Changing a nanobody against an archaeal phosphoesterase

The target is an archaeal protein containing a calcineurin-like phosphoesterase domain.

Target sequence: MFRYRRKILFEIRKDDWIISDTHFFHNNIIKYCGRPQNHDDLMIYNWNRLVQPSNRIIHGGDLLWSAKDKFLEILPMLRGEKFILVGGNHDKGKRKFIESCGFTFLEEKDLTYNKDGIRILFTHRPIIDNRKIFRGNNVYNVHGHIHEKSMESSKYINICVEHYNYRPIQFSEILKRIRRSKNGSRRC

Starting nanobody: QVQLQESGGGLVQAGGSLRLSCAVSGSGFTINLGGWYRQAPGKQREFVASILSDGYTAYRDSVKGRFTISRDNAKNTVYLQMNSLKPEDTAVYYCNAGVRYLRDGGEASRYWGQGTQVTVSS

Predicted starting complex, target first:
Amino acid sequence: MFRYRRKILFEIRKDDWIISDTHFFHNNIIKYCGRPQNHDDLMIYNWNRLVQPSNRIIHGGDLLWSAKDKFLEILPMLRGEKFILVGGNHDKGKRKFIESCGFTFLEEKDLTYNKDGIRILFTHRPIIDNRKIFRGNNVYNVHGHIHEKSMESSKYINICVEHYNYRPIQFSEILKRIRRSKNGSRRC
Amino acid sequence: QVQLQESGGGLVQAGGSLRLSCAVSGSGFTINLGGWYRQAPGKQREFVASILSDGYTAYRDSVKGRFTISRDNAKNTVYLQMNSLKPEDTAVYYCNAGVRYLRDGGEASRYWGQGTQVTVSS
């Protein structure tokens, strides 16, 4: 099929859950990023204790390494009504598989939030072009990819599981963190 | 609205066979993932088998060689052929389906059936 497909704009909601860089069943990530040995079980546990059956989950990319069978085993046990994924480094060659698992696969520009004087640019990798992030007072970057590391500015919100004790974070919590940084130099 | 209806469960003697069916009702979608899960009393729901739209299959180790998952896209139906049944296969069997809607955007959703009882007597 060679037809141009119309792009979908997906507006994130306050009650949506966000998780990123899960790397499900990627044993080497334990050493590379200092993860607990039980990181897969911990992420599954945290996902299911927090996410309600009617909630949406937005995955920031790098869902799994190579273990399709292991992921298919746990997939229907993960709570949530709708699964959305913004493609990451390791997801590119797996788009068809990820979509067959029931994820809506988005490009970065298709996930949006621009409300109440806050604009969020959602990307898998942090934005390094300062013209995009620092020209507006109220522009913020929600990103994954760099795991336990951090960008130096409060305009960056790293959503990798390493920063949240291997749990999803609700978008309302991200907004609260942004508002605190807008109103002062306080860090949470 | 997509709904899943399991059928084909029942009582069977050890060594026997059953064929489970999961009919996915509705239109305007493709089934990307079909799966079967089971839950015995007092236990957690466990994976049995799954099949993707491209025919890729995965099985729980304890059922490999005895169970076969398949699909009929024309009927929007996923099947589980269960042969050489054992008493430990006794459980409620649940169908799970991931669908992708054909409308603009191609949104995906996941659905569970209500379950069908399989009882294997010794």
């Amino acid at each position: 099929m060679f037809r141009y497909r119309r792009k979908i704009l997906f507006e994130i909601r306050k009650d949506d859950w966000i998780i990123s860089d899960t790397h499900f069943f990627h044993n080497n990530i334990i050493k590379y990023c200092g993860r607990p040995q039980n990181h897969d079980d911990l992420m599954i546990y945290n996902w299911n204790r927090l996410v309600q059956p009617s909630n949406r989950i937005i995955h920031g990319g790098d869902l799994l390494w190579s273990a399709k069978d292991k992921f298919l085993e746990i997939l229907p046990m993960l709570r949530g009504e709708k699964f959305i994924l913004v493609g990451g480094n390791h997801d590119k060659g797996k788009r068809k598989f990820i979509e067959s698992c029931g994820f809506t696969f988005l490009e970065e520009k298709d996930l949006t939030y621009n409300k109440d004087g806050i604009r969020i640019l959602f990307t898998h990798r942090p934005i390094i072009d300062n013209r995009k992030i620092f020209r507006g007072n109220n522009v913020y970057n929600v990103h994954g990819h760099i795991h336990e590391k951090s960008m130096e500015s409060s305009k960056y919100i790293n959503i990798c599981v390493e920063h949240y004790n291997y749990r999803p974070i609700q978008f309302s919590e991200i907004l609260k963190r942004i508002r605190r940084s807008k109103n002062g130099s306080r860090r949470c | 609205q997509v709904q899943l209806q399991e059928s084909g469960g029942g009582l069977v003697q050890a060594g026997g066979s059953l064929r489970l069916s999961c009919a996915v009702s509705g239109s305007g979608f493709t089934i990307n993932l079909g799966g079967w899960y089971r839950q015995a009393p007092g236990k957690q729901r466990e994976f049995v088998a799954s099949i993707l739209s491209d025919g890729y299959t995965a099985y729980r180790d304890s059922v490999k060689g005895r169970f076969t998952i398949s699909r009929d896209n024309a009927k929007n139906t996923v099947y589980l052929q269960m042969n050489s049944l054992k008493p430990e296969d006794t459980a409620v069997y649940y169908c799970n389906a991931g669908v992708r809607y054909l409308r603009d955007g191609g949104e995906a959703s996941r659905y569970w059936g209500q379950g069908t009882q399989v009882t294997v007597s010794s």

Every structure and outcome here is a computer prediction, and none has been measured in an experiment. Numbering runs sequentially along each chain, with no antibody scheme. Residues belong to the binder unless marked as the target's.

At the start, the nanobody's framework and CDR2 lie along the target's helical stretch from D69 to M77. CDR1 meets the target's E99 and S100, while CDR3 reaches its loops and strands around L78 to F83 and G102 to T104. Each step is compared with the reference, the best design so far.

Step 1. Q: L33 in CDR1 grazes the target's L72, L75, S100 and C101, while D104 in CDR3 has no steady contact. Do L33Y and D104W damage the interface?
A: No, predicted binding holds, and the reference stays. Y33 rests on the target's L75, C101 and G102, and W104 on its I8, but the added contact brings no clear benefit.

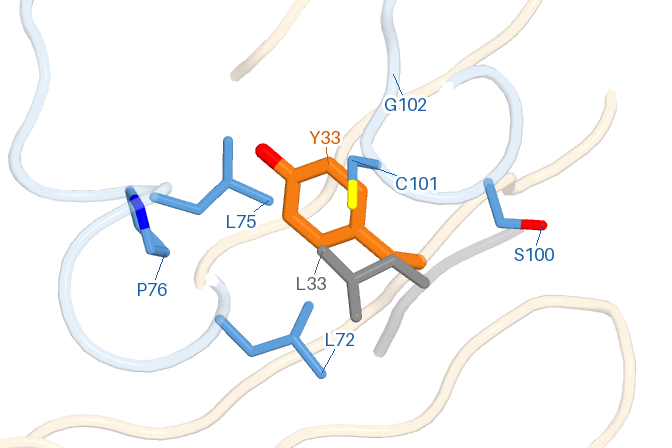
L33Y beside the target's L75, C101 and G102, with the old side chain gray, the new one orange and target residues blue. Here and below, any dashes link polar atoms that lie close in one sampled model; only those that persist from model to model count as bonds in the text.

Step 2. Q: N96 in CDR3 lies against the target's P76. Can you assess whether N96L harms binding?
A: It doesn't; predicted binding improves, and this becomes the reference. L96 covers the same proline, whose nonpolar ring probably suits leucine better than an amide. Nearby, F47 gains contact with the target's P76, while Y37 loses that contact and its hydrogen bond to the target's L72 backbone.

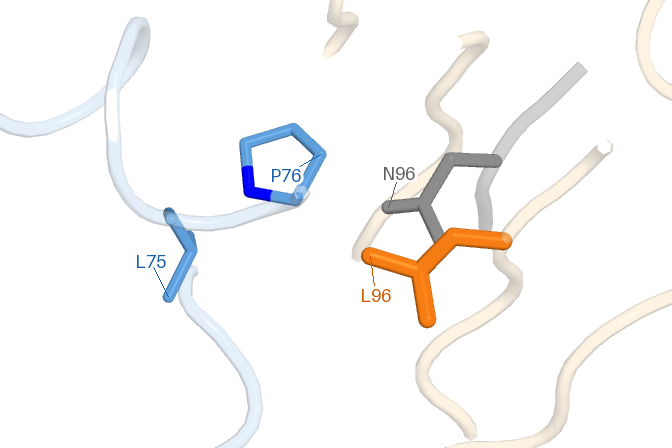
N96L with the target's L75 and P76.

Step 3. Q: G98 in CDR3 makes no lasting contact. How would you describe the impact of G98A?
A: Negligible, most likely, so the reference stands. The new methyl group only brushes the target's C101 and G102, perhaps burying too little surface to matter.

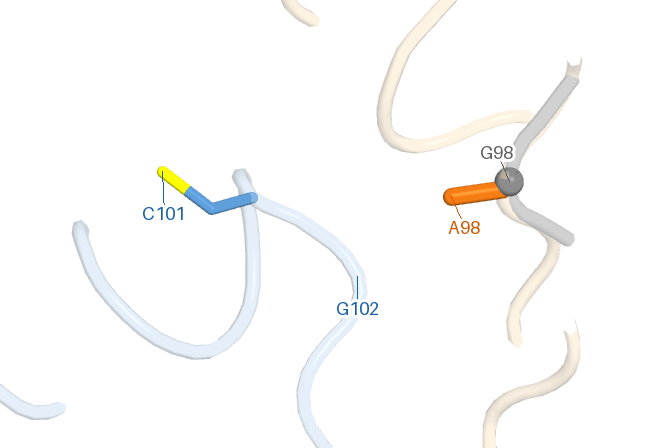
G98A near the target's C101 and G102.

Step 4. Q: L52 in CDR2 sits on the target's L72, F97 and S100. In CDR3, R100 forms a salt bridge with the target's E99, and D104 now touches its I8. Would L52M, R100G and D104Y damage the interface?
A: Yes, binding likely suffers, and the changes are dropped. The pose shifts, M52 keeps only the target's F97, and G100 loses the salt bridge, while Y104 still meets the target's I8. Poorer packing or the missing charge pair could each be responsible.

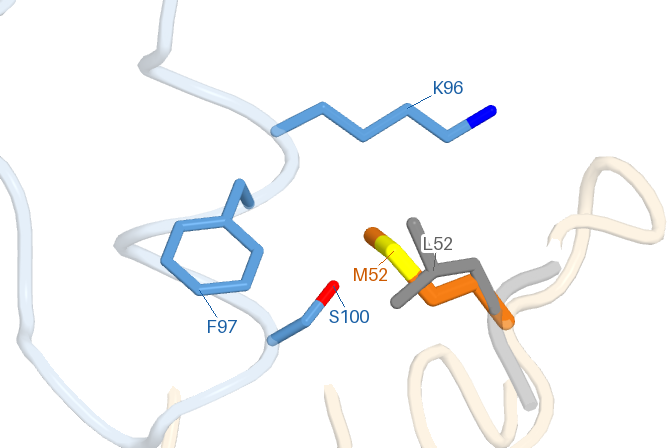
L52M near the target's K96, F97 and S100, with the old binder laid onto the new pose.

Step 5. Q: R110 in CDR3 hydrogen-bonds to the backbone of the target's L75 and L78, pairs backbone to backbone with its E81, and leans on its F83. Does R110I harm binding?
A: It does; predicted binding suffers, and R110 stays. I110 settles against the target's L75, C101 and G102 in a shifted pose. Its side chain cannot donate hydrogen bonds, and nonpolar contact apparently fails to replace them.

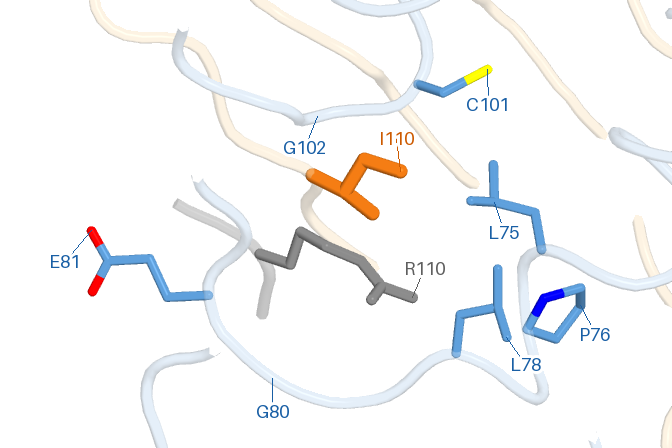
R110I with the target's L75, L78, E81, C101 and G102.

Step 6. Q: In CDR3, G105 has no stable partner, and E107 lies against the target's K82 in a salt bridge. What is the impact of G105K with E107T?
A: Negative, most likely, so neither is kept. The pose moves, and T107 hardly reaches the target's K82 and T104. K105 forms a salt bridge with the target's D110 but also nears its K109. The lost bridge and the repulsion between lysines are both plausible causes.

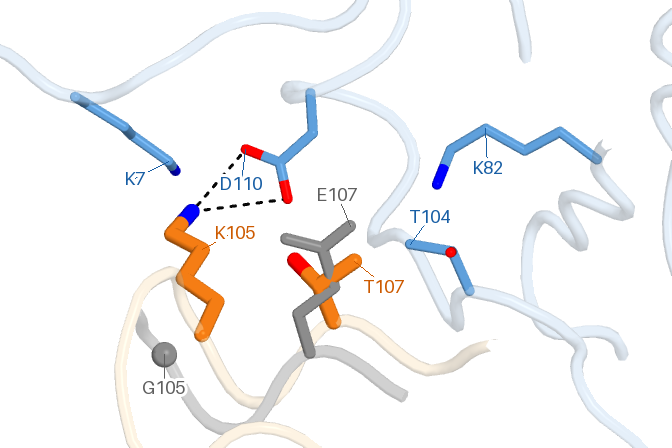
G105K and E107T with the target's K7, K82, T104 and D110, with the old binder laid onto the new pose.

Step 7. Q: In CDR3, D104 touches the target's I8, and Y111 skims its E81. A108 rests on the target's G102 and makes a backbone hydrogen bond to its T104. Do D104F, A108Y and Y111N damage the interface?
A: No, binding likely holds, and the reference is unchanged. In a shifted pose, Y108 covers the target's C101 and G102 without the hydrogen bond, while F104 and N111 make no steady contact. Gains and losses may cancel.

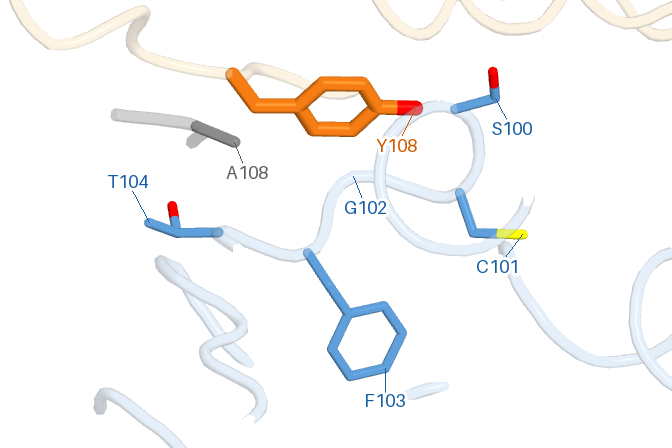
A108Y beside the target's C101, G102 and T104.

Step 8. Q: R110 holds the target's backbone at L75, L78 and E81 and touches its F83. Can you assess whether R110L harms binding?
A: It does; predicted binding weakens, and the change is discarded. Like isoleucine, leucine meets the target's L75, C101 and G102 as the pose shifts. A differently shaped hydrocarbon still cannot supply arginine's hydrogen bonds, which probably explains the loss.

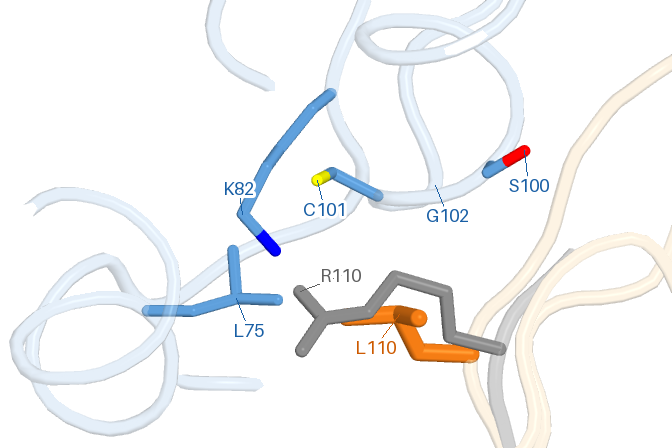
R110L near the target's L75, C101 and G102, with the old binder laid onto the new pose.

Step 9. Q: Neither R103 nor G105 in CDR3 steadily touches the target. How would you describe the impact of R103K and G105R?
A: Negligible, most likely, and the reference remains. K103 stays free, while R105 reaches the target's I8 and F10. As in step 1, extra contact around this target loop seems to count for little.

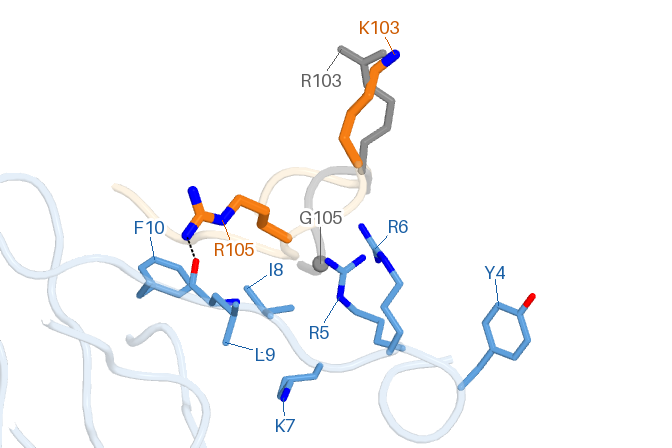
G105R and R103K near the target's stretch from Y4 to F10.

Step 10. Q: L52 contacts the target's L72, F97 and S100, while L102 in CDR3 has no regular partner. Would L52A and L102F damage the interface?
A: Yes, predicted binding suffers greatly, and both are dropped. Neither new residue holds a contact, the pose shifts, and L96 leaves the target's P76. Alanine is probably too short to cover the hydrophobic patch, although an effect of L102F cannot be excluded.

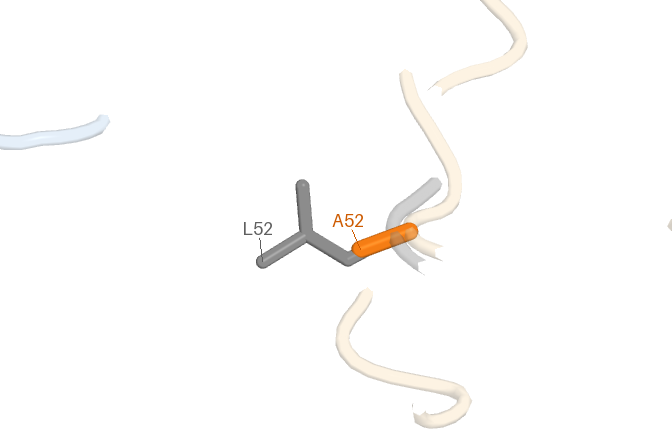
L52A, with the old binder laid onto the new pose and no target residue close enough to draw.

Step 11. Q: L33 now sits against the target's L75 and C101. Does L33W harm binding?
A: It does; predicted binding falls sharply, so leucine stays. W33 lies on the target's L75 and P76, while F47 loses that proline and R100 loses its salt bridge to the target's E99. Tyrosine was tolerated in step 1, in a different setting, so the larger double ring may be what unsettles the interface.

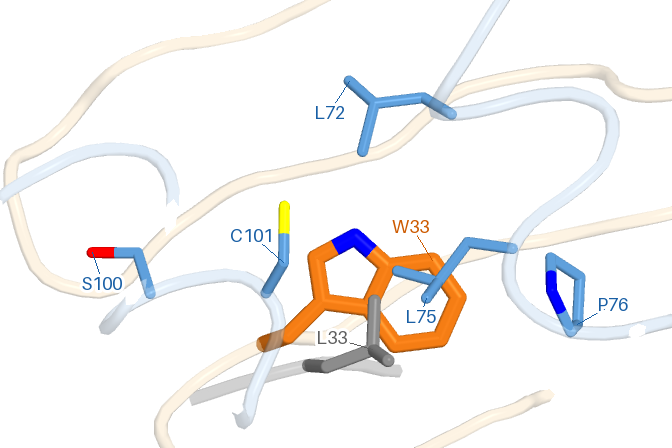
L33W with the target's L75, P76 and C101.

Step 12. Q: S53 in CDR2 just brushes the target's S100. What is the impact of S53D?
A: Negligible, most likely, and it is not carried forward. D53 gains a hydrogen bond to that serine, which may merely repay the cost of pulling water away from a charged group.

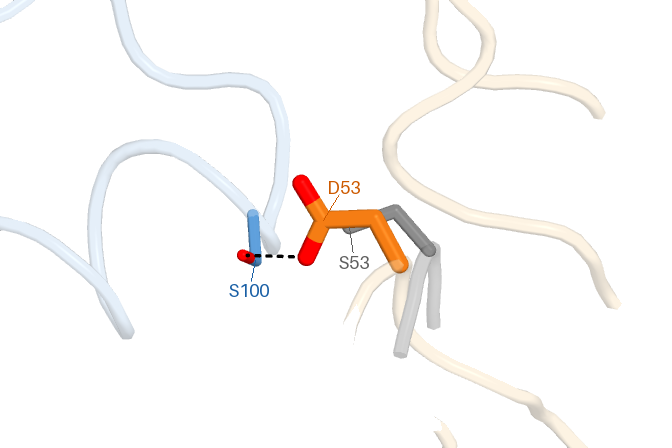
S53D beside the target's S100.

Step 13. Q: R110 bonds to the target's backbone at L75, L78 and E81, next to its F83. Would R110V damage the interface?
A: Yes, binding is predicted to suffer badly, and the reference stands. The variant cannot be placed reliably, so its contacts are unknown. Valine presumably lacks both arginine's hydrogen bonds and the reach that lets isoleucine or leucine partly compensate.

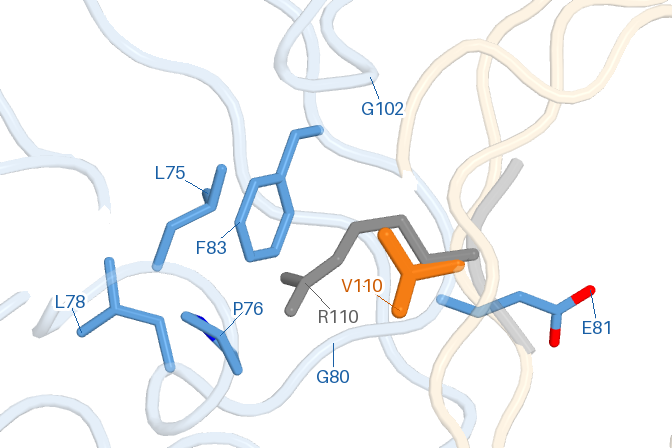
R110V near the target's L75, L78, E81 and F83, with the variant laid onto the earlier design's pose.

Step 14. Q: A108 lies on the target's G102, with a backbone hydrogen bond to its T104. Can you assess whether A108L harms binding?
A: It does; predicted binding drops steeply, and alanine stays. L108 touches the target's G102 and F103 without that bond, and S109 loses its hydrogen bond to the target's K82. Size alone is no explanation, since tyrosine was tolerated among other changes in step 7. Leucine's branched shape may fit poorly here.

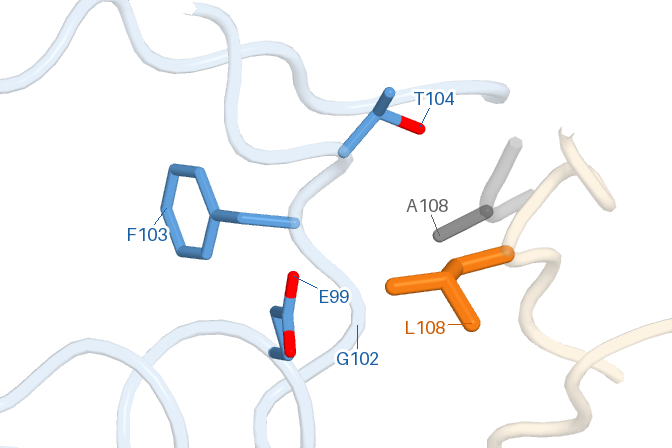
A108L with the target's G102, F103 and T104.

Step 15. Q: R110 ties into the target's backbone at L75, L78 and E81 and rests on its F83. How would you describe the impact of R110K?
A: Negative, most likely, so arginine is retained. K110 touches the target's L75 and F83, but the hydrogen bonds vanish and the pose shifts. Positive charge appears insufficient without arginine's flat guanidinium group, which can donate to several backbone carbonyls at once.

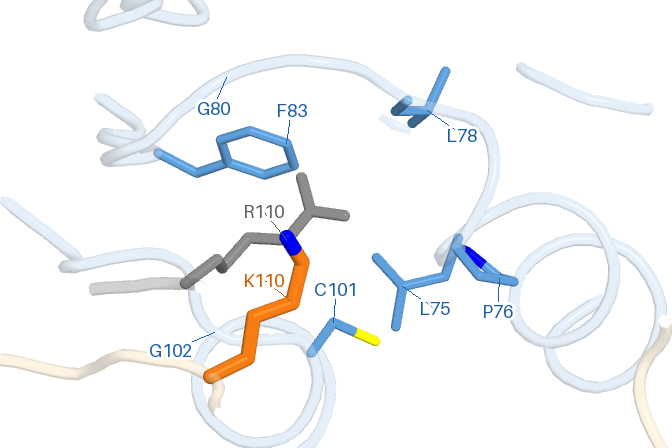
R110K with the target's L75, L78, G80 and F83.

Step 16. Q: L96 covers the target's P76, and S109 in CDR3 hydrogen-bonds to its K82. Do L96W and S109T damage the interface?
A: No, they likely benefit binding, and the pair joins the reference. W96 spans the target's L75 and P76. T109 keeps the hydrogen bond and adds contact with the target's E81, while R110 gains a bond to its G80 backbone. Broader packing with polar contacts preserved probably helps, though the credit cannot be divided.

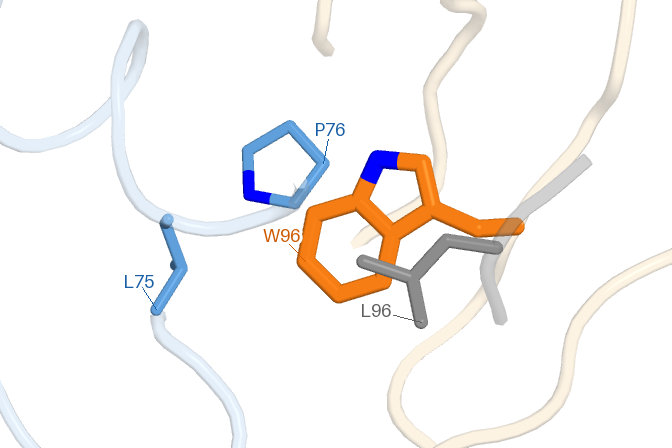
L96W with the target's L75 and P76.

Step 17. Q: N32 in CDR1 hydrogen-bonds to the target's E99 backbone and touches its S100. Y101 and R103 in CDR3 have no steady contacts. Do N32L, Y101G and R103W harm binding?
A: They don't; predicted binding improves, and this becomes the reference. L32 gives up the hydrogen bond and rests on the target's G102, while G101 and W103 remain free. Nonpolar packing or an altered CDR3 shape may help, but the contacts do not settle the cause.

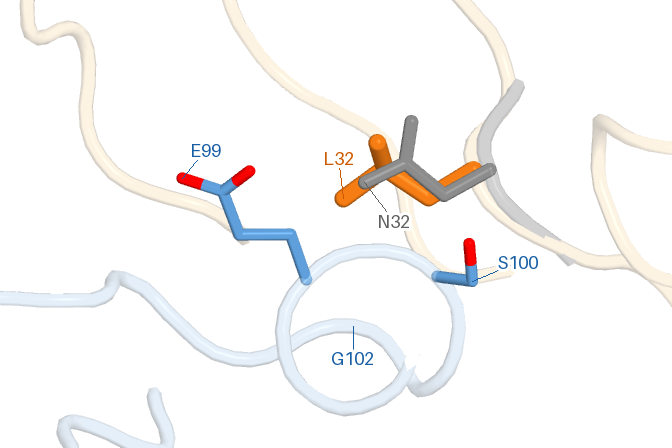
N32L with the target's E99, S100 and G102.

Step 18. Q: L32 rests on the target's G102, and L33 on its C101. What is the impact of L32F with L33E?
A: Strongly negative, most likely, and neither is kept. F32 spreads over the target's S100 to G102, while E33 only skims its L75, P76 and S100. The pose shifts, and W96 loses the target's L75. A charge beside this largely nonpolar surface is a plausible cause, but phenylalanine's bulk may contribute.

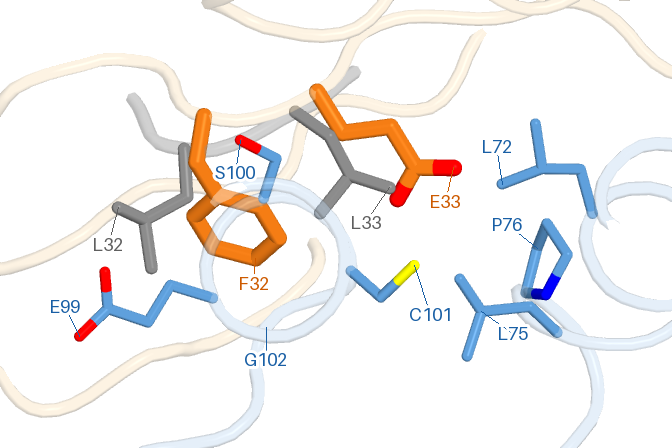
L32F and L33E with the target's L75, P76, S100, C101 and G102.

The best design comes from step 17 and differs from the start by N32L, N96W, Y101G, R103W and S109T. Its predicted binding is far better, and its interface is modelled with confidence.

Final sequence: QVQLQESGGGLVQAGGSLRLSCAVSGSGFTILLGGWYRQAPGKQREFVASILSDGYTAYRDSVKGRFTISRDNAKNTVYLQMNSLKPEDTAVYYCWAGVRGLWDGGEATRYWGQGTQVTVSS

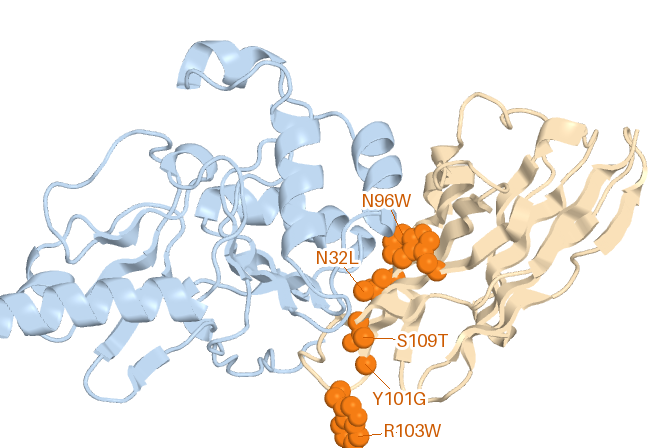
The whole final complex, with the target pale blue, the binder pale orange and side chains that differ from the start as orange spheres.

What does this target want? The predictions favor nonpolar cover for its helical face: leucine or tryptophan at binder position 96 over the target's P76, and L52 against its L72 and F97. Y37, R45, F47, Y56 and A58 complete that face, though they were never varied. In CDR1, the best design places leucines at 32 and 33 against the target's G102 and C101.

The predictions also favor a precise polar grip from CDR3. The clearest requirement is R110, bonded to the target's backbone at L75, L78 and G80, where isoleucine, leucine, valine and lysine all fare worse. Beside it, they favor alanine at 108 and a small hydroxyl side chain at 109 for the target's K82. E107 and R100 seem worth keeping for their salt bridges to the target's K82 and E99, although neither was changed alone.

The predictions argue against tryptophan at 33 and leucine at 108 and, less certainly, against glutamate at 33 or shrinking L52. Extra contacts from positions 53, 98, 104 and 105 show no clear predicted benefit.